# Reading the interface between a minibinder and a transposase-like protein

The target is a UPF0236 family transposase-like protein, or possibly one domain of it, from a Spiroplasma endosymbiont of Seladonia tumulorum.

Target sequence: MKISNVIRKCDIEYFSSHLFNEFEKIKLEENSCLYIFMDEGFVSLKEDKQIKDFRCRITTFNTGFNFKKCKYNRKVLANKRGFVILKEQKTGEINTENYVQRILMELERYYILPEKFKIIVGGDGDGWIIQTASFLGAKYVLNRFHFSKELKRAF

Starting minibinder, 68 residues: QNNNFGEDKEKLIEFFLEIAQILFDLDDERKEELKKLFEEAAKGAKTIEEMIQAMISVMAKFAKELQQ

The site lies largely on the target's strands. Binder helix 1 runs from target Leu45 and Lys46, past Cys56 and Ile58, to Lys80, while helix 3 meets target Phe54, Leu86, Phe15 and Leu19.

All structures here, and all judgments of whether binding rises, falls or holds, come from computation rather than measurement. Each mutant carries substitutions in the binder and is compared with the reference, the best design so far, on which it is built.

## Helix 1 and the target's strands

Does binding rise after Asn4→Pro/Ile22→Met/Ile52→Gln? No, it is predicted to fall, and the starting design remains the reference. Met22 keeps the contacts of isoleucine and reaches further, to target Phe37 and Phe145, but binder Phe15 loses target Phe42. Pro4 and Gln52 keep their old partners, although proline may disturb the helix and glutamine brings a polar group to target Leu86. Extra contacts alone do not ensure a better design.

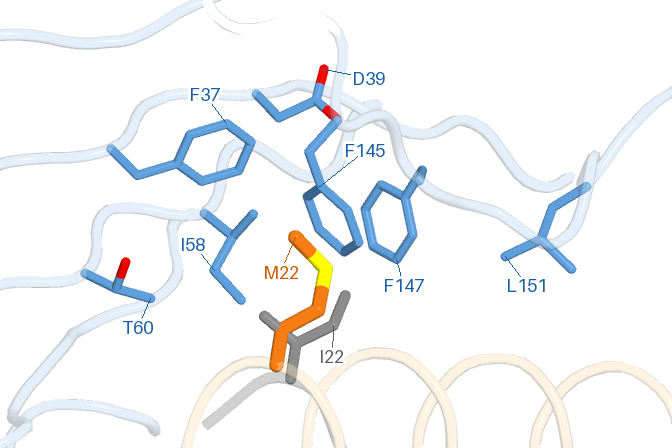
Ile22→Met near target Phe37, Ile58, Phe145 and Phe147, with the old side chain gray, the new one orange and target residues blue. The close-ups each come from a single predicted structure, whose polar contacts are dashed; some don't hold up in repeat predictions, and the text doesn't count them.

Does Asn4→Glu/Glu18→Tyr/Ile22→Thr raise binding? It does in the prediction, and this mutant becomes the reference. Glu18 rested against target Leu151, whereas Tyr18 lies along target Glu40, Gly41, Cys56 and Ile58 and hydrogen-bonds to Asp39 and the Glu40 backbone. A ring with a polar tip plausibly suits this partly oily, partly acidic patch, though tyrosine is not tested alone. Thr22 gives up target Phe147 but keeps Ile58 and the backbone hydrogen bond to Lys80. Glu4 only grazes the target.

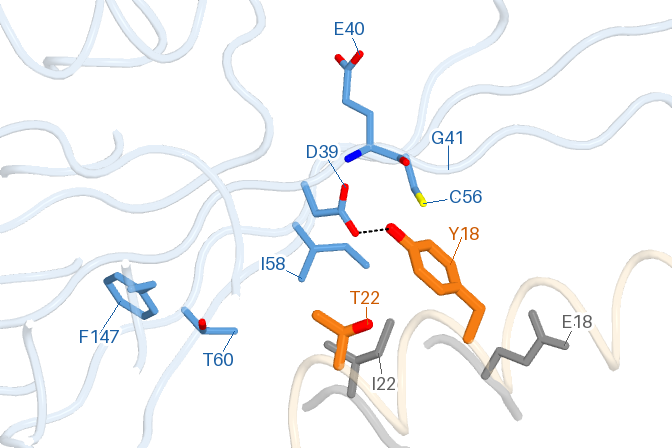
Glu18→Tyr/Ile22→Thr beside target Asp39, Glu40, Gly41, Cys56 and Ile58.

## Helix 3 and its neighbours

Would Phe24→Glu/Ile48→Thr/Glu49→Asp compromise the binder's hold? Yes, the modelled hold weakens. Ile48 nestled against target Leu45, Glu47 and Phe54, and the smaller Thr48 loses Leu45 while hydrogen-bonding to Glu47. Glu24 still meets target Phe20, but with a charge in place of a ring. Both substitutions remove nonpolar surface, which may explain the decline. Position 49 makes no lasting contact with either side chain.

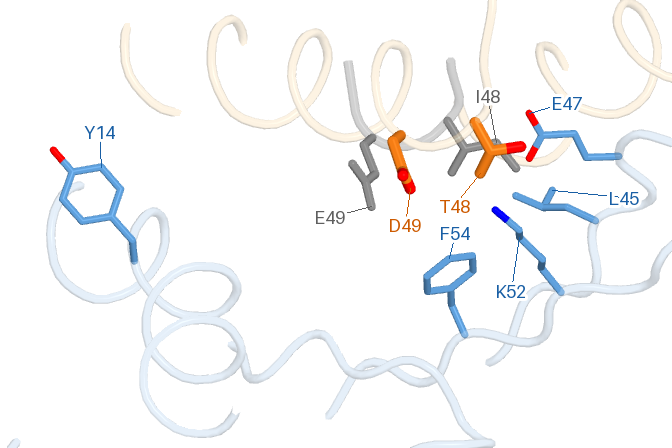
Ile48→Thr/Glu49→Asp with target Leu45, Glu47 and Phe54.

How does Ile19→Pro/Thr47→Val/Ile56→Met rank against the reference? Far below it in predicted binding. Ile19 covered target Cys56, Ile58 and Val84, but Pro19 retains only Ile58, and binder Tyr18 loses target Glu40 and Gly41. Proline lacks the backbone NH that a helix needs, so a distortion of helix 1 is a likely contributor. Added contacts from Val47 to target Glu47 and from Met56 to target Ser16 do not compensate.

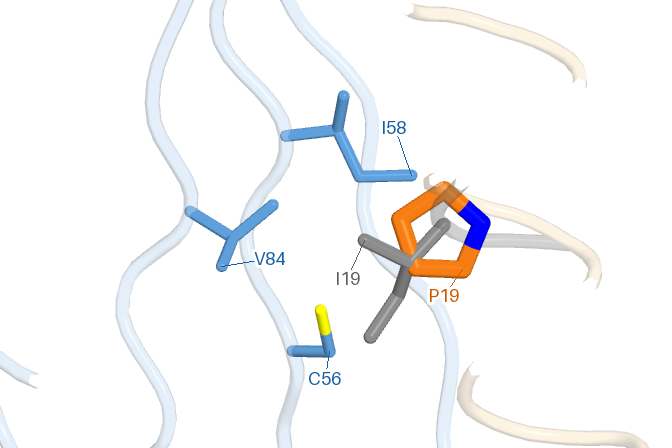
Ile19→Pro facing target Cys56, Ile58 and Val84.

What effect does Glu49→Met/Gln53→Val/Lys64→Arg have on recognition of the target? Predicted recognition looks essentially the same, so the reference stays. Met49 and Val53 both touch target Arg8, where their predecessors had no regular partner, and Arg64 merely brushes target Glu22, as lysine did. Meanwhile binder Lys11 loses its hydrogen bond to the target's Ser44 backbone, and binder Ala63 leaves target Leu19. Gains and losses may simply cancel.

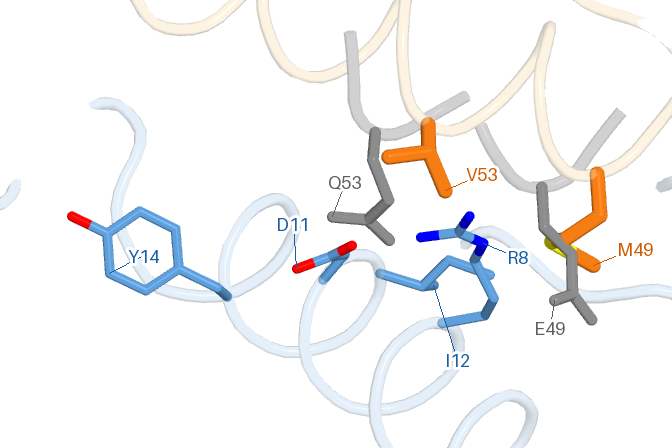
Glu49→Met/Gln53→Val near target Arg8, Asp11 and Tyr14.

## Along the helices and the loop after helix 1

What does Phe15→Asn/Tyr18→Ser/Thr22→Ser do to binding? It severely impairs predicted binding, and the binder can no longer be placed reliably on the target. In the reference, binder Phe15 spans target Gly41, Phe42, Val43, Cys56 and Leu86, with binder Tyr18 and Thr22 continuing along the same helical face. Small polar side chains probably leave too little to bury there, although the individual effects cannot be separated.

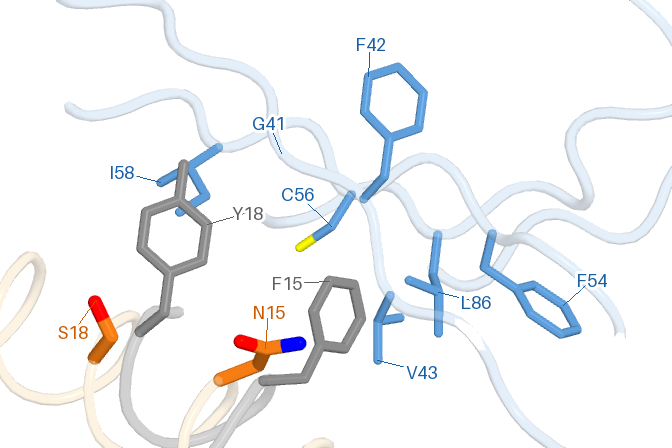
Phe15→Asn/Tyr18→Ser with target Gly41, Phe42, Val43, Cys56 and Ile58.

Does binding rise after Asp25→Ala/Ile52→Tyr/Ile56→Met? No, the prediction is a steep fall. Ala25 cannot form the salt bridge that aspartate made with target Lys80. Ile52 sat against target Phe54, whereas Tyr52 only skims target Tyr14, and Met56 keeps the existing contact with target Phe15. The lost charge pair and the lost hydrophobic contact are both reasonable suspects.

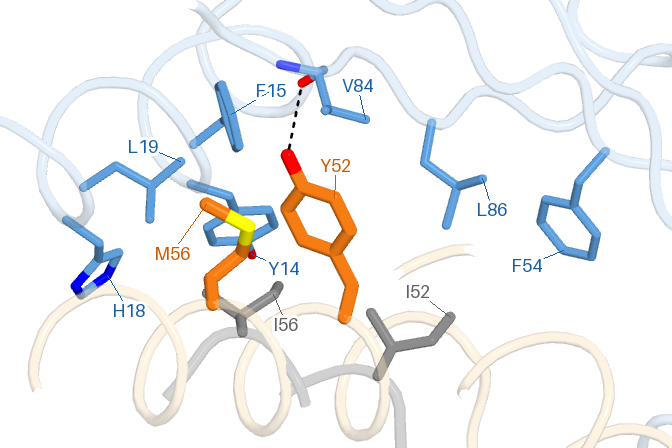
Ile52→Tyr/Ile56→Met near target Tyr14, Phe15 and Phe54.

Does Lys11→Met/Leu12→Met/Lys64→Arg raise binding? It doesn't; it lowers predicted binding sharply. Lys11 hydrogen-bonded to the target's Ser44 backbone and leaned on Leu45, while Met11 makes only glancing contact. Met12 meets target Leu45 more fully and Arg64 gains a salt bridge to target Glu22, but binder Phe15 loses target Gly41 and Phe42, and binder Tyr18 loses its bond to target Asp39. Since the Ser44 bond also vanished in the mutant that came out level, the wider loosening of helix 1 seems the better explanation.

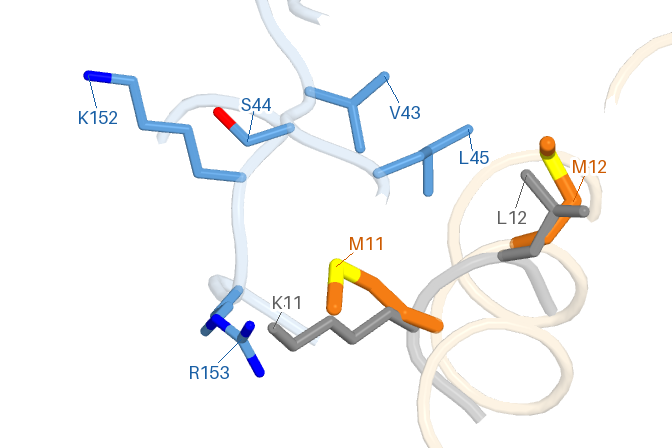
Lys11→Met/Leu12→Met alongside target Val43, Ser44 and Leu45.

Would Asp8→Thr/Phe24→Leu/Ala63→Ser compromise the binder's hold? Yes, the hold is expected to slacken. Locally, little is lost. Thr8 keeps the hydrogen bond to the target's Lys46 backbone, with less packing there, Leu24 still meets target Phe20, and Ser63 adds a bond to the target's Leu19 backbone. Binder Glu4 also gains hydrogen bonds. Yet binder Phe15 again loses target Gly41 and Phe42, and Tyr18 loses target Asp39, suggesting that these central contacts outweigh peripheral ones.

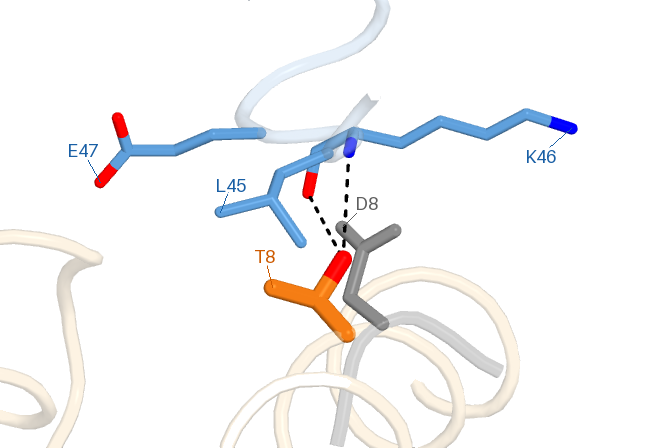
Asp8→Thr beside target Leu45, Lys46 and Glu47.

## The aromatic positions and their surroundings

How does Phe15→Leu/Thr22→Ile/Lys61→Glu rank against the reference? Its computed binding is far lower. Of the broad patch covered by the phenylalanine ring, Leu15 touches only target Cys56, and binder Tyr18 slips off target Glu40 and Gly41. Ile22 makes the same contacts as threonine, and position 61 stays clear of the target. This points to position 15, where hydrophobicity seems insufficient without the wide, flat ring.

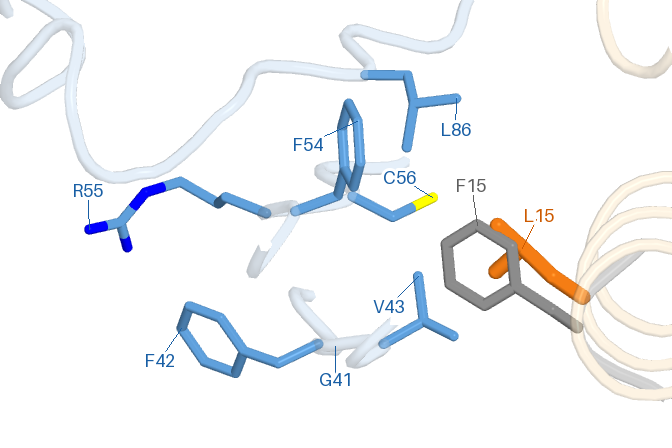
Phe15→Leu among target Gly41, Phe42, Val43, Cys56 and Leu86.

What effect does Glu4→Leu/Tyr18→Phe/Met59→Ser have on recognition? Modelled recognition suffers badly, and the binder shifts on the target. Without a hydroxyl, Phe18 loses the hydrogen bonds to target Asp39 and Glu40 and sits instead against Phe147, Glu150 and Leu151. The hydroxyl may therefore help fix the ring on the strand. However, Ser59 also gives up most of methionine's contact with target Leu19, so the cause may be shared. Leu4 remains marginal.

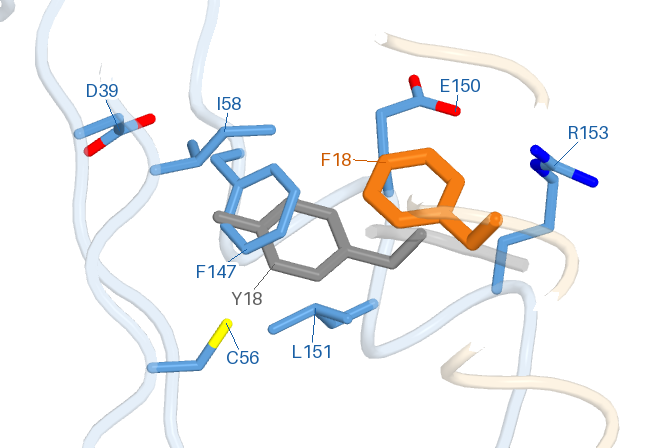
Tyr18→Phe with target Asp39, Phe147, Glu150 and Leu151.

What does Phe24→Gln/Asp25→Gly/Ile52→Thr do to binding? It greatly impairs predicted binding and moves the binder. Gln24 leaves target Phe20, though its backbone hydrogen-bonds to target Lys80. Gly25 forfeits the salt bridge to that lysine, and Thr52 loses target Phe54 without finding another partner. Separate supports disappear together, which probably accounts for the shift.

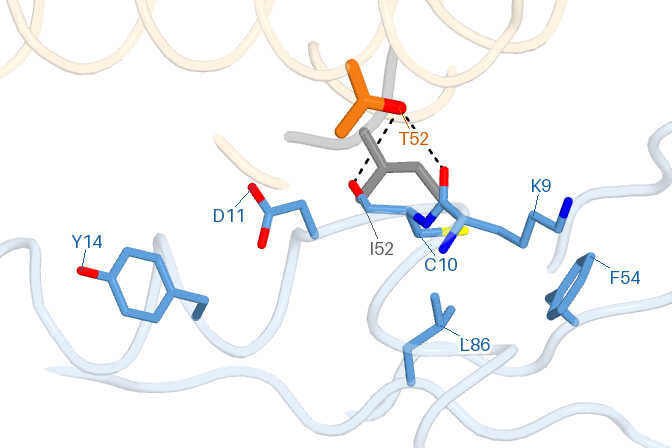
Ile52→Thr near target Tyr14, Phe54 and Leu86.

Does binding rise after Phe15→Tyr/Phe24→Tyr/Gln67→Asn? No, it is computed to drop a long way. Tyr24 and Asn67 keep their partners, target Phe20 and Phe23 respectively. Tyr15, however, retains only target Val43 and Cys56, and binder Tyr18 loses target Glu40. The largely nonpolar pocket may have no room or bonding partner for a hydroxyl, the very group that appears useful at position 18.

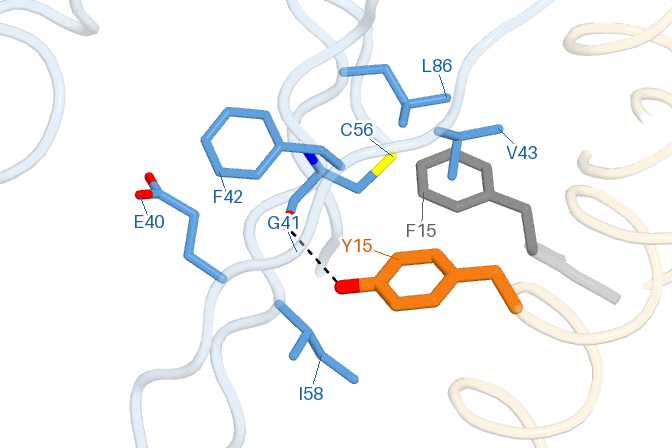
Phe15→Tyr among target Gly41, Phe42, Val43, Cys56 and Leu86.

Does Tyr18→Asp/Leu23→Phe/Gln67→Leu raise binding? It doesn't; predicted binding falls. Asp18 abandons all of tyrosine's contacts and touches target Phe147 instead, as might be expected of a short acid beside an acidic strand. Phe23 gives up target Ile58 but keeps Gly82 and Phe83 and spreads to Leu19, Phe20, Thr60, Arg81 and Val84. That may cushion the loss, which is milder than in the other mutants that replace Tyr18. Leu67 keeps glutamine's contact with target Phe23.

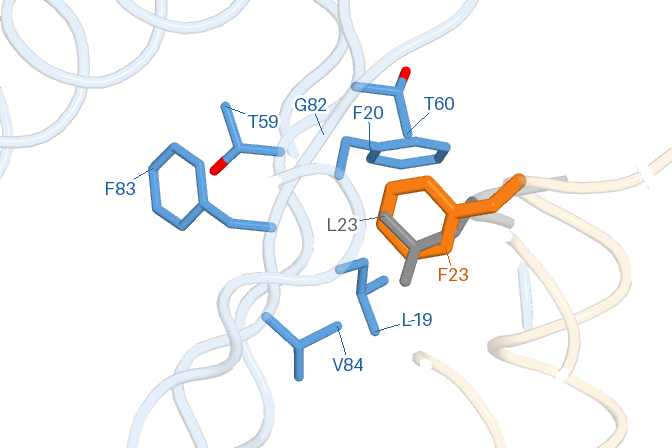
Leu23→Phe surrounded by target Leu19, Phe20, Thr60, Gly82, Phe83 and Val84.

Would Gln1→Asn/Leu12→Phe/Ile52→Tyr compromise the binder's hold? Yes, the predicted hold is much weaker. Phe12 meets target Leu45 more fully than leucine did, and Tyr52 trades target Phe54 for Leu86 and Phe15, hydrogen-bonding to the latter's backbone. Position 1 stays off the target. Binder Tyr18 loses target Glu40 and Gly41, so the bulkier side chains may be levering helix 1 from its seat.

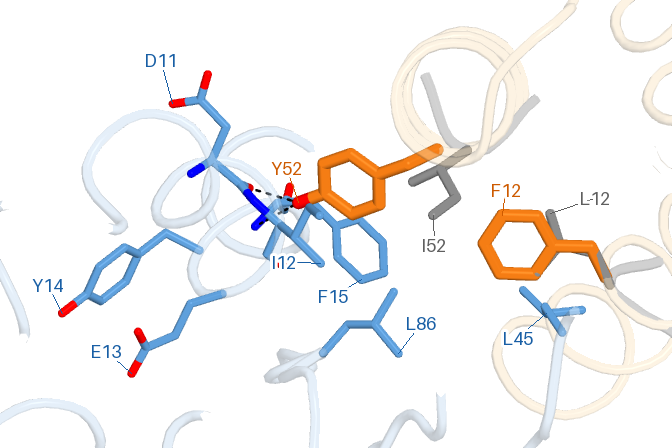
Leu12→Phe/Ile52→Tyr with target Phe15, Leu45 and Leu86.

## Around positions 20 and 22

How does Asn2→Ser/Ala20→Met/Lys61→Glu rank against the reference? Above it in predicted binding, so it becomes the new reference. None of these positions contacts the target consistently, before or after. Even so, binder Phe15 gains target Phe54 and Arg55, and binder Leu23 gains target Phe20. The substitutions may adjust how the binder's helices sit together, but the contacts do not reveal the cause or which one is responsible.

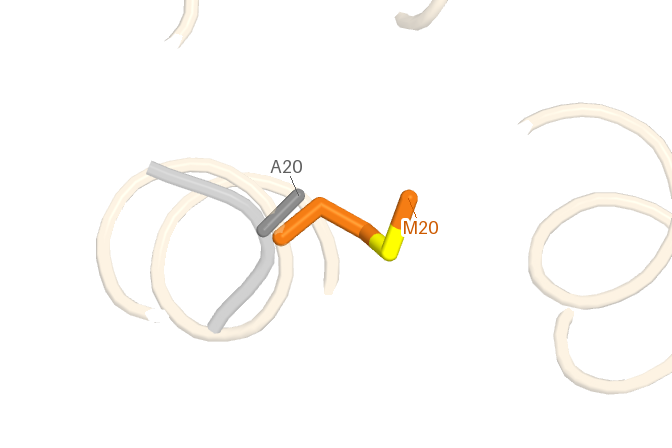
Ala20→Met, with no target residue close enough to be drawn.

What effect does Thr22→Tyr/Thr47→Arg/Ala63→Leu have on recognition? Predicted recognition suffers heavily, and the binder changes position. Each new side chain finds extra partners: Tyr22 reaches target Phe37, Thr60 and Phe147, Arg47 forms salt bridges with target Glu47 and Asp48, and Leu63 adds target Phe23. But position 22 loses its backbone bond to target Lys80, and binder Phe15 loses target Gly41, Phe42 and Phe54. The added bulk probably displaces the centre of the interface.

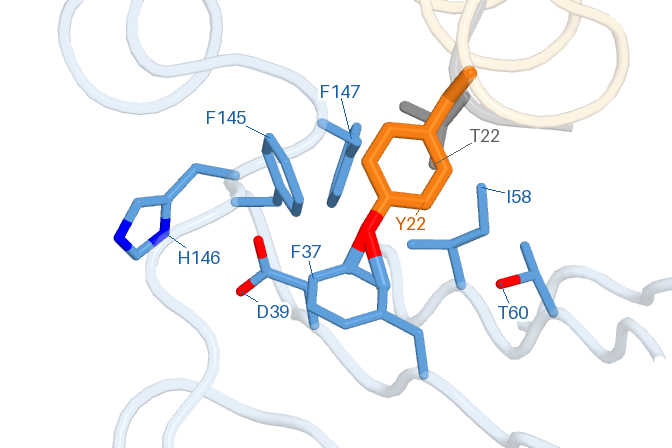
Thr22→Tyr near target Phe37, Ile58, Thr60 and Phe147.

## The interface as a whole

The best design carries Asn2→Ser/Asn4→Glu/Glu18→Tyr/Ala20→Met/Ile22→Thr/Lys61→Glu. Its predicted binding is far better than that of the starting design, and its interface is modelled with confidence.

Final sequence: QSNEFGEDKEKLIEFFLYIMQTLFDLDDERKEELKKLFEEAAKGAKTIEEMIQAMISVMAEFAKELQQ

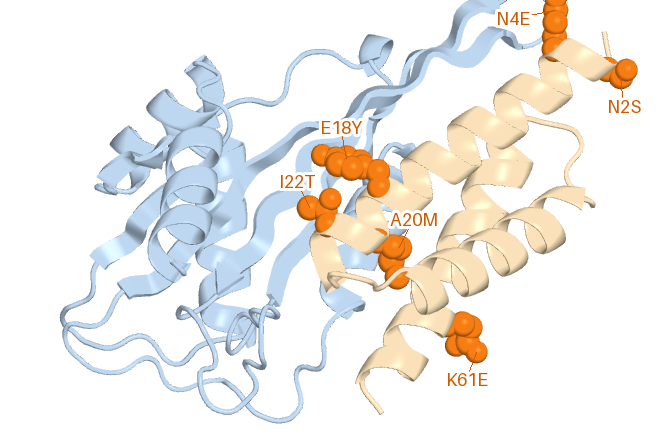
The whole final complex, with the target pale blue, the binder pale orange and the side chains that differ from the start as orange spheres.

Because the substitutions come in groups, preferences at single positions are inferences. The predictions chiefly favor a well-seated helix 1, with phenylalanine at binder position 15 over target Gly41 to Val43 and Cys56, and tyrosine at 18 bonding to target Asp39 and Glu40. They favor isoleucine at 19 against target Cys56, Ile58 and Val84, and a compact threonine at 22, whose backbone bonds to target Lys80.

Around this centre, they favor keeping binder Asp8 and Lys11 by the backbone of target Lys46 and Ser44, hydrophobic residues at 23 and 24 against target Phe20, and Asp25 paired with target Lys80. On helix 3, they favor isoleucines at 48 and 52 against target Phe54, and Met59 against target Leu19.

The predictions argue against proline within helix 1, small polar replacements for the hydrophobic anchors, and large rings at 12, 22 or 52. Above all, they disfavor new peripheral contacts that come at the cost of pulling binder Phe15 and Tyr18 off the target's strands.